Substitutions in a minibinder against a Paenibacillus STAS/SEC14 domain-containing protein

The starting design was an 82-residue, three-helix minibinder against a STAS/SEC14 domain-containing protein from Paenibacillus. All structures and outcomes were computed, and none was measured by experiment.

Target sequence: MLYYESPEALVSWNQEIKTVVIEWKGFATRDEYQIPLNKSLELLIANKATKSIANTLKFSAISPADQQWFSEVWFPKAEEAGLKYMALITPEKAVARSILKRLDSELVGSYVTENFDSLEEAVRWLAQTK

Starting design: SELARRFRRRFFRELEDLAREYVRVRRRERAARARGADPGEIEALEARLRPLRTRLRPYVPALFSGAILVPDDELAALKAEQ

A model of the two together, with the target as the first chain:
């Protein structure tokens, strides 16, 4: 179910796997970045969701200000809402996975993240989780 | 684009260097605790870990968002290409 659309992003709800889905369509800053993420937070809260997908194949860079907002505003709110499983569709899945695997929970936190190079694999992985 | 690939390579190189150093020092700190090292040795190792954690913290949330960090002028250049 499409929930929000802009030139930069699509935000939708996948009821079958109870997952919030964000697809990035291009590079976004400030409101272009933050508004879609706040829409995703609305879905997490309204559905008491624990799962998300981020498709970043077309968008893979953020500014320092938006990274700070993500880490200090969005992420704590998403964790408080119950987000736990994050499927990331990214061109560097092997590199990101290798680095995250070596870092301890003090840096990574309490949720489970896995990287994929296709939406189909991400959906299949999330369907196996509770 | 070639510009995005170049910025991505730099990001992961810097992150890899930080992660490697963090893991190295953390292993030493854990080994020192296991053998009952004196508090001064433990604090010296923790003092090295604190700035590494601080430098690593922005990278981890960026990875969870599926993005790399670039300065504002570089992001503007990427947007101009799209």
């Amino acid at each position: 179910m499409l929930y929000y659309e802009s030139p930069e992003a699509l935000v939708s709800w996948n009821q079958e796997i109870k997952t919030v889905v964000i697809e990035w369509k291009g590079f976004a800053t400030r409101d272009e970045y933050q508004i879609p993420l706040n829409k995703s937070l609305e879905l997490l809260i309204a559905n008491k969701a624990t799962k998300s997908i981020a498709n970043t194949l077309k968008f893979s860079a953020i500014s320092p200000a938006d990274q700070q907002w993500f880490s200090e505003v969005w992420f704590p709110k998403a964790e408080e809402a119950g987000l736990k499983y994050m499927a990331l569709i990214t061109p560097e899945k092997a590199v990101a996975r290798s680095i995250l695997k070596r870092l301890d929970s003090e840096l990574v936190g309490s949720y489970v993240t896995e990287n994929f190079d296709s939406l189909e694999e991400a959906v299949r992985w999330l369907a196996q989780t509770k | 684009s070639e510009l995005a690939r170049r910025f991505r390579r730099r990001f992961f190189r810097e992150l890899e260097d930080l992660a490697r150093e963090y893991v190295r020092v953390r292993r030493r700190e854990r080994a020192a605790r296991a053998r009952g090292a004196d508090p001064g040795e433990i604090e010296a190792l923790e003092a090295r870990l604190r700035p590494l954690r601080t430098r690593l913290r922005p990278y981890v949330p960026a990875l969870f968002s599926g993005a790399i960090l670039v300065p504002d002028d570089e992001l503007a250049a990427l947007k101009a290409e799209q």

The binder's first two helices lay against the target's largely helical stretch from Val95 to Val108. Binder Phe12, Leu15, Val60 and Leu63 met its hydrophobic side chains, while salt bridges reached target Glu92, Arg102, Asp104 and Glu106. The binder loop from Gly66 to Val70 hydrogen-bonded through its backbone to target Thr56, Ser60 and Ile62, and the third helix covered target Phe27. Each variant was compared with the baseline, the best design up to that point.

1. Ala19 to Val, in the binder's first helix, was predicted to improve binding. Alanine had only grazed target Ile99 and Leu103, whereas valine rested against Arg102 and Leu103. The larger side chain may have filled a gap between the helices. The substitution was carried forward.

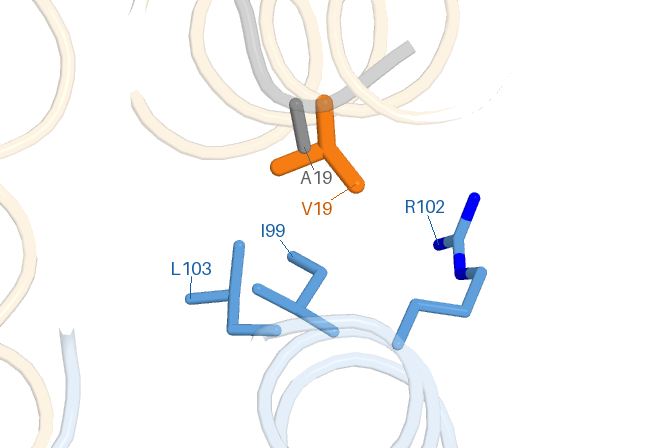
Binder Ala19 to Val, with the old side chain in gray, the new one in orange, and target Ile99, Arg102 and Leu103 in blue. These views use one predicted model apiece and draw its polar contacts as dashes; the text counts only contacts that most of the models share.

2. For Ala67 to Glu, in the binder loop, the computed verdict was a large loss. Alanine had nestled against target Ser60, Ala61 and Ile62, and the variant could not be placed reliably on the target. A long, charged side chain probably lacked both room and access to water so close to the paired backbones. Ala67 was retained.

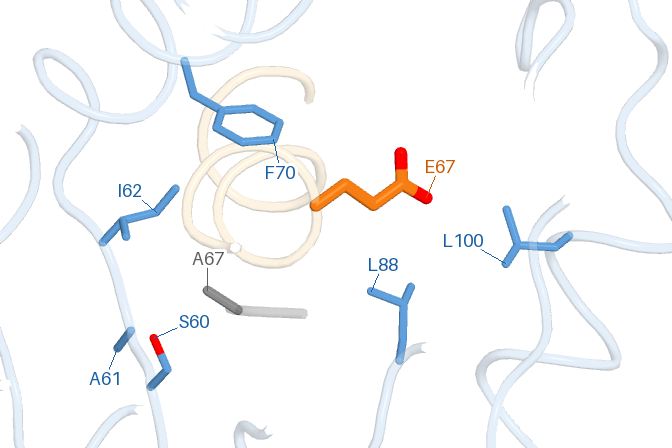
Binder Ala67 to Glu, overlaid on the earlier design's pose, with target Ser60, Ala61, Ile62 and Phe70.

3. Ala67 to Ser against the baseline was about a tie in predicted binding. Serine kept the contacts with target Ser60, Ala61 and Ile62 and added a hydrogen bond to Ser60. The site apparently tolerated a small polar group, although the new bond may only have repaid the cost of removing water from the hydroxyl. The baseline was unchanged.

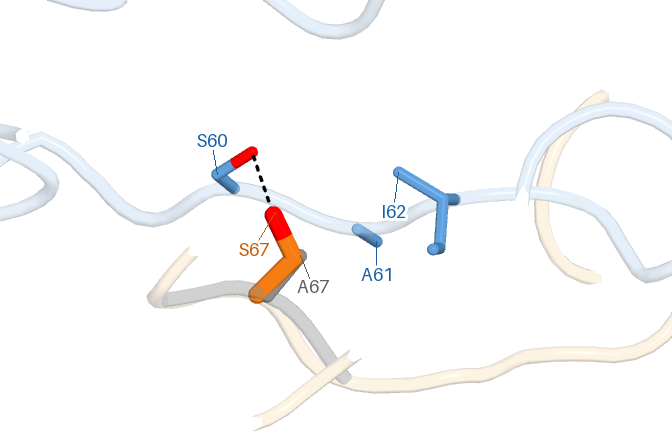
Binder Ala67 to Ser, with target Ser60, Ala61 and Ile62.

4. The Val60 to Phe variant, altered in the second helix, was expected to bind about as tightly as the baseline. Like valine, the ring touched target Leu107 and Val108, and it also reached Leu103. Among the shifts elsewhere, binder Phe12 lost target Ile99 and binder Leu63 lost target Leu100, so the extra bulk seemed to trade some contacts for others. Val60 was kept.

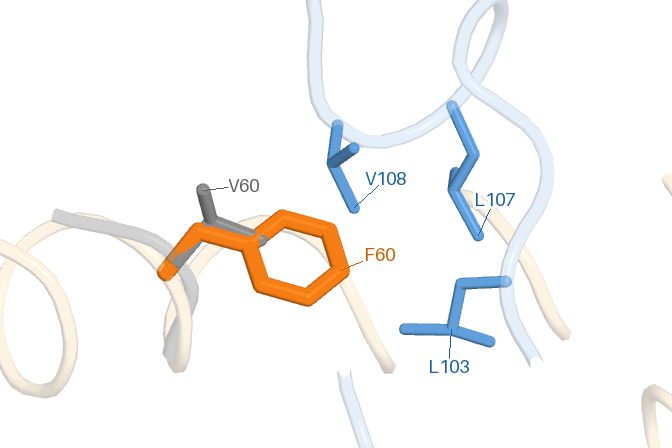
Binder Val60 to Phe, with target Leu103, Leu107 and Val108.

5. The binder bearing Leu75 to Glu, in the third helix, was modelled to hold the target less well than the baseline. Leucine had spanned target Phe27, Thr29, Ala61, Ile62 and Ser63, but glutamate kept only Phe27. A carboxylate was presumably a poor replacement for a hydrophobic side chain lying between two target loops. The variant was dropped.

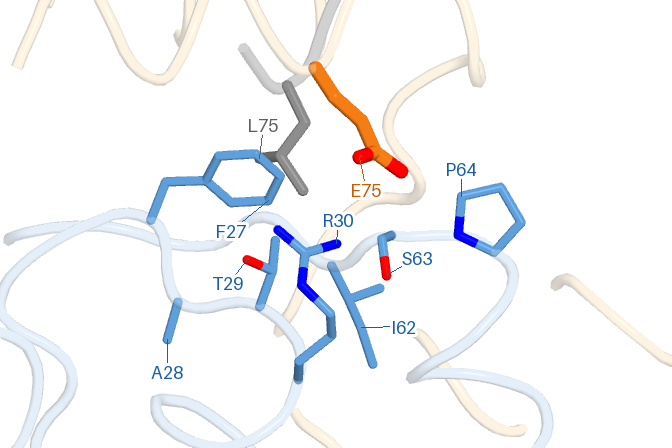
Binder Leu75 to Glu, with target Phe27, Thr29, Ile62 and Ser63.

6. After Arg9 to Glu, Arg20 to Thr and Phe64 to Gln, the predicted affinity was higher. In the second helix, Phe64 had lain against target Phe75, Met86, Val108 and Thr113. Glutamine kept Phe75 and Val108 and hydrogen-bonded to the Val108 backbone, suggesting that an amide could satisfy a polar group within this largely hydrophobic patch. In the first helix, position 9 had no lasting target contact before or after, and Thr20 only brushed target Arg102. Binder Arg8 also gained packing and a salt bridge with target Glu92. No substitution could be credited alone, and all three entered the baseline.

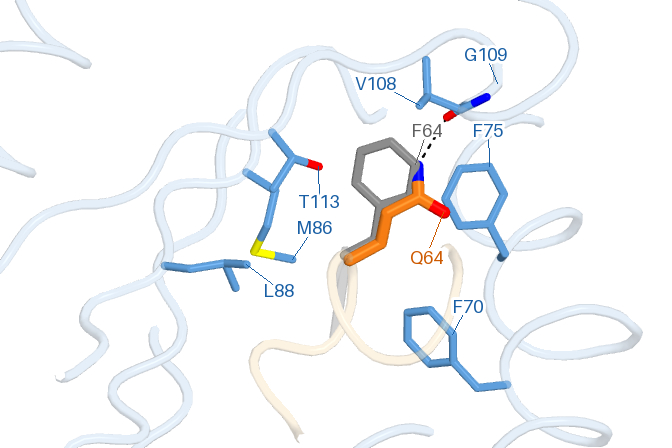
Binder Phe64 to Gln, with target Phe75, Met86, Val108 and Thr113.

7. Arg8 to Val, in the first helix, made predicted binding far worse. Arginine had lain along target Glu92 and formed a salt bridge with it, whereas valine touched target Phe59 instead. That hydrophobic contact apparently could not replace the charge pair. Arg8 stayed.

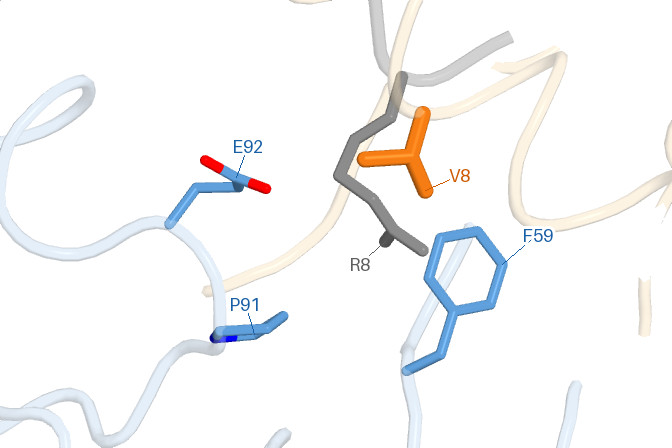
Binder Arg8 to Val, with target Phe59, Pro91 and Glu92.

8. Phe12 to Val together with Asp72 to Lys was computed to be a large loss. Binder Phe12 had covered target Glu92, Val95 and Ile99, while Asp72, in the third helix, had only skimmed target Ser63 and Pro64. The variant yielded no dependable model of the complex. Loss of the aromatic ring was a plausible cause, but its effect was not separated from that of the charge reversal. Neither substitution was kept.

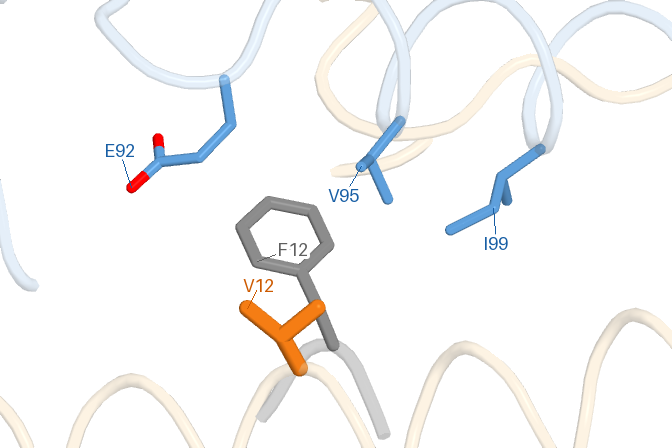
Binder Phe12 to Val, overlaid on the earlier design's pose, with target Glu92, Val95 and Ile99.

9. When Ser65 to Phe was set against the baseline, the predicted advantage lay with the baseline. Serine, at the end of the second helix, had rested on target Phe70. Phenylalanine lost that contact, although its backbone hydrogen-bonded to target Thr56, and binder Leu69 lost target Ile62 and Pro64. The ring may have displaced the adjoining loop. Ser65 was retained.

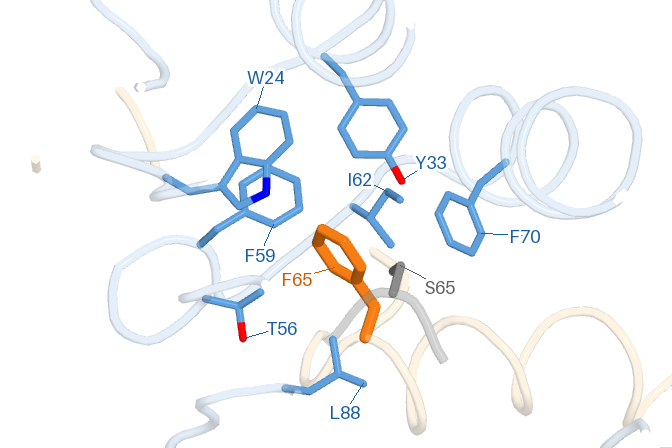
Binder Ser65 to Phe, with target Thr56, Ile62 and Phe70.

10. The Gly66 to Leu variant was expected to bind far more weakly than the baseline. The glycine backbone had hydrogen-bonded to target Thr56, and with leucine no binding arrangement was predicted with confidence. Glycine fits tight spaces and allows backbone angles that other residues disfavor, and the start of this loop may have needed either property. The variant was discarded.

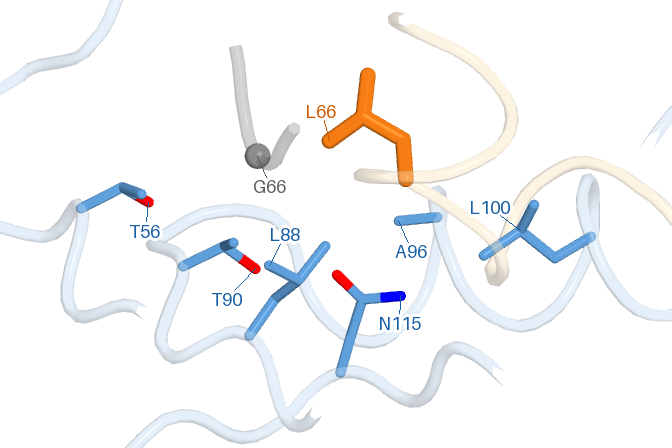
Binder Gly66 to Leu, overlaid on the earlier design's pose, with target Thr56, Leu88, Thr90 and Leu100.

11. The binder bearing Pro61 to Gly, in the second helix, was modelled to hold the target better than the baseline. Proline had pressed against target Gln67 and Ser71, which glycine scarcely reached. Binder Arg53 and Leu56 gained packing against target Glu106 and Leu107, respectively, while binder Arg30 lost its salt bridge to target Asp104. Removing the rigid proline may have let the helix settle more favorably. Gly61 was carried forward.

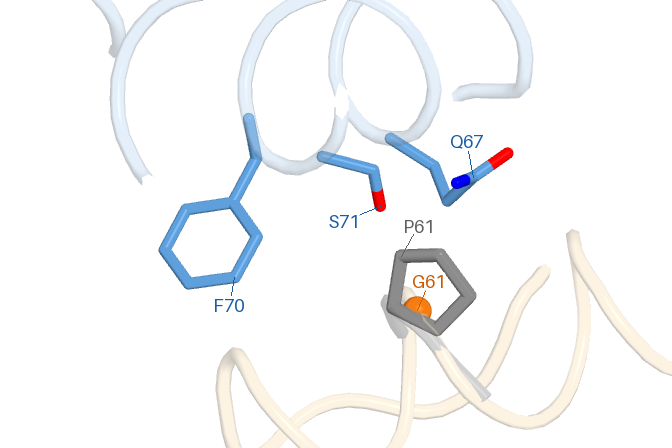
Binder Pro61 to Gly, with target Gln67, Phe70 and Ser71.

12. After Ala62 to Leu, in the second helix, the predicted affinity was much lower. Leucine made firm contact with target Ile62 and Gln67, which alanine had only grazed. However, binder Arg53, Leu56 and Ala67 lost their packing against target Glu106, Leu107 and Ala61, respectively. The larger side chain may have acted as a wedge, adding contact locally while loosening it on either side. Ala62 was kept.

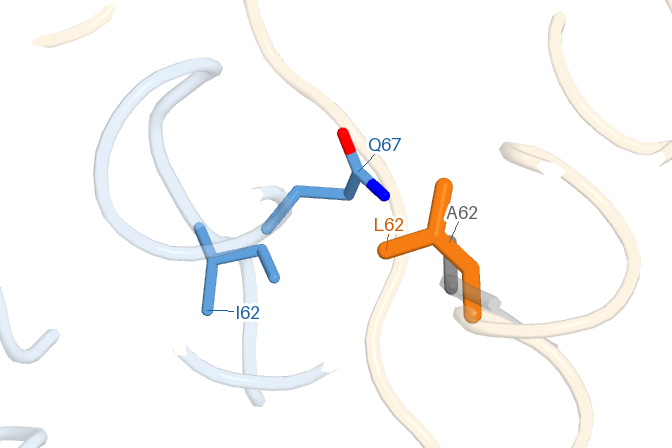
Binder Ala62 to Leu, with target Ile62 and Gln67.

13. Val19 to Ala, a return to the starting residue, made little difference to predicted binding. Packing against target Arg102 and Leu103 faded to light contact, while binder Arg26 gained packing against target Asp104. The earlier benefit of valine thus seemed to depend on the rest of the binder, which had since changed. The baseline kept Val19.

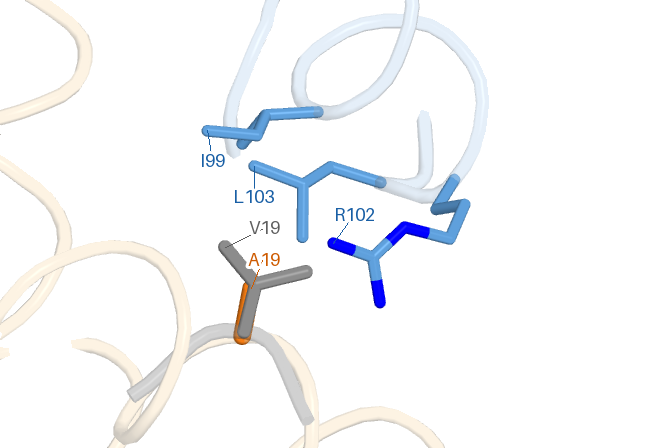
Binder Val19 to Ala, with target Ile99, Arg102 and Leu103.

14. For Ala62 to Ser, the computed verdict was roughly neutral. Serine, like alanine, made only marginal contact with target Ile62 and Gln67. Taken with the leucine result, this suggested that small size mattered more here than polarity. The baseline was unchanged.

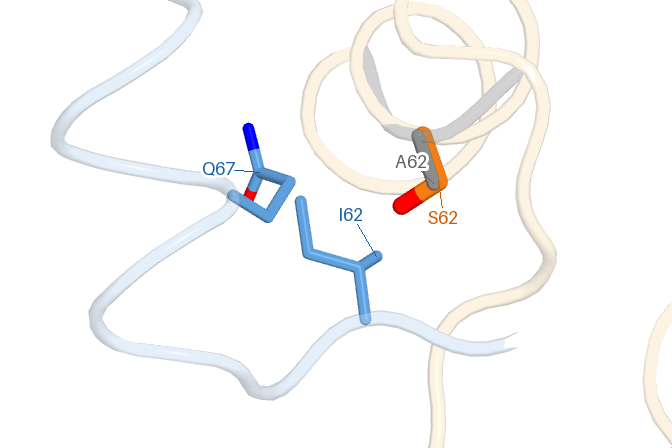
Binder Ala62 to Ser, with target Ile62 and Gln67.

15. When Leu15 to Met and Arg57 to Leu were together set against the baseline, the predicted advantage went to the variant. In the first helix, methionine lay against target Ile99 as leucine had. In the second, Arg57 had only brushed target Gln67, Glu106 and Leu107, whereas Leu57 settled onto Leu107. Binder Gln64 also gained packing against target Phe70 and Phe75. Better hydrophobic cover of target Leu107 was a plausible explanation, although neither substitution was tested alone. Both were adopted.

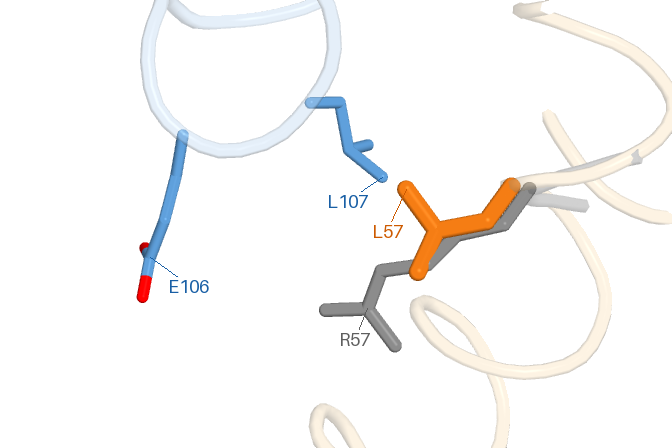
Binder Arg57 to Leu, with target Glu106 and Leu107.

16. The variant combining Ala67 to Met, Leu69 to Met and Leu75 to Ala was expected to bind far more weakly than the baseline. In the binder loop, Met67 added contacts with target Trp24 and Thr56, while Met69 lost target Ile62. Binder Ala75 kept target Phe27 but no longer reached Thr29, Ala61 or Ser63. Crowding at the loop or a gap beneath the third helix could have contributed, but the effects were not separable. None of the substitutions was kept.

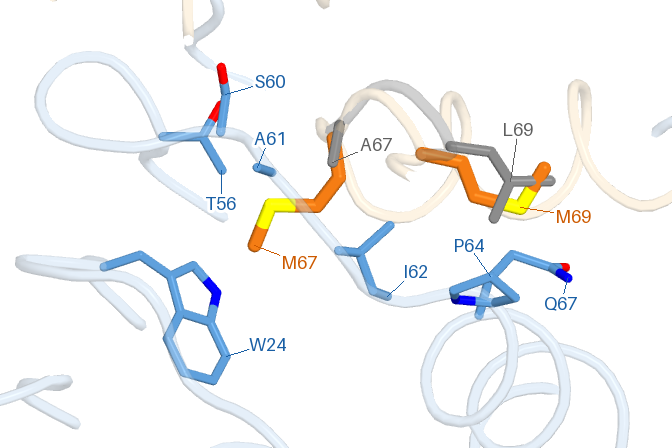
Binder Ala67 to Met and Leu69 to Met, with target Trp24, Thr56, Ile62, Pro64 and Gln67.

The best design overall was variant 15, which was predicted to bind far better than the starting design, with a confidently modelled interface. It carried Arg9 to Glu, Leu15 to Met, Ala19 to Val, Arg20 to Thr, Arg57 to Leu, Pro61 to Gly and Phe64 to Gln.

Final design: SELARRFRERFFREMEDLVTEYVRVRRRERAARARGADPGEIEALEARLRPLRTRLLPYVGALQSGAILVPDDELAALKAEQ

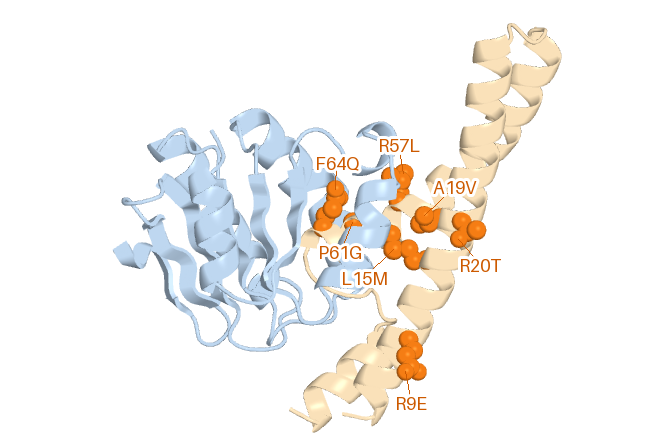
The whole final complex, with the target in pale blue, the binder in pale orange and the side chains that differ from the start as orange spheres.

The predictions favored a binder that covered the target's helical stretch with hydrophobic side chains and matched the charges around it. Binder Phe12 and Met15 covered target Ile99, Leu56 and Leu57 covered target Leu107, and Val60 met target Val108. Arginine at binder position 8, opposite target Glu92, was the best-supported charge pair; the salt bridges from binder Glu16, Arg26, Arg53 and Lys79 were present in the final design but were not probed. Glycine was preferred to proline at binder position 61, and glutamine at 64, bonded to the target backbone, was favored as part of a combined change.

In and beside the binder loop, the predictions favored small residues: alanine or serine at 62 and 67, serine at 65 and glycine at 66. These probably left room for binder Ile68 and Val70 to pair with the target backbone. Leucine was favored at binder position 75, between target Phe27 and Ala61. The changes to avoid, by these predictions, were bulk at binder positions 62, 65 and 66, glutamate at 67 or 75, loss of Arg8 and, less certainly, a smaller side chain in place of Phe12.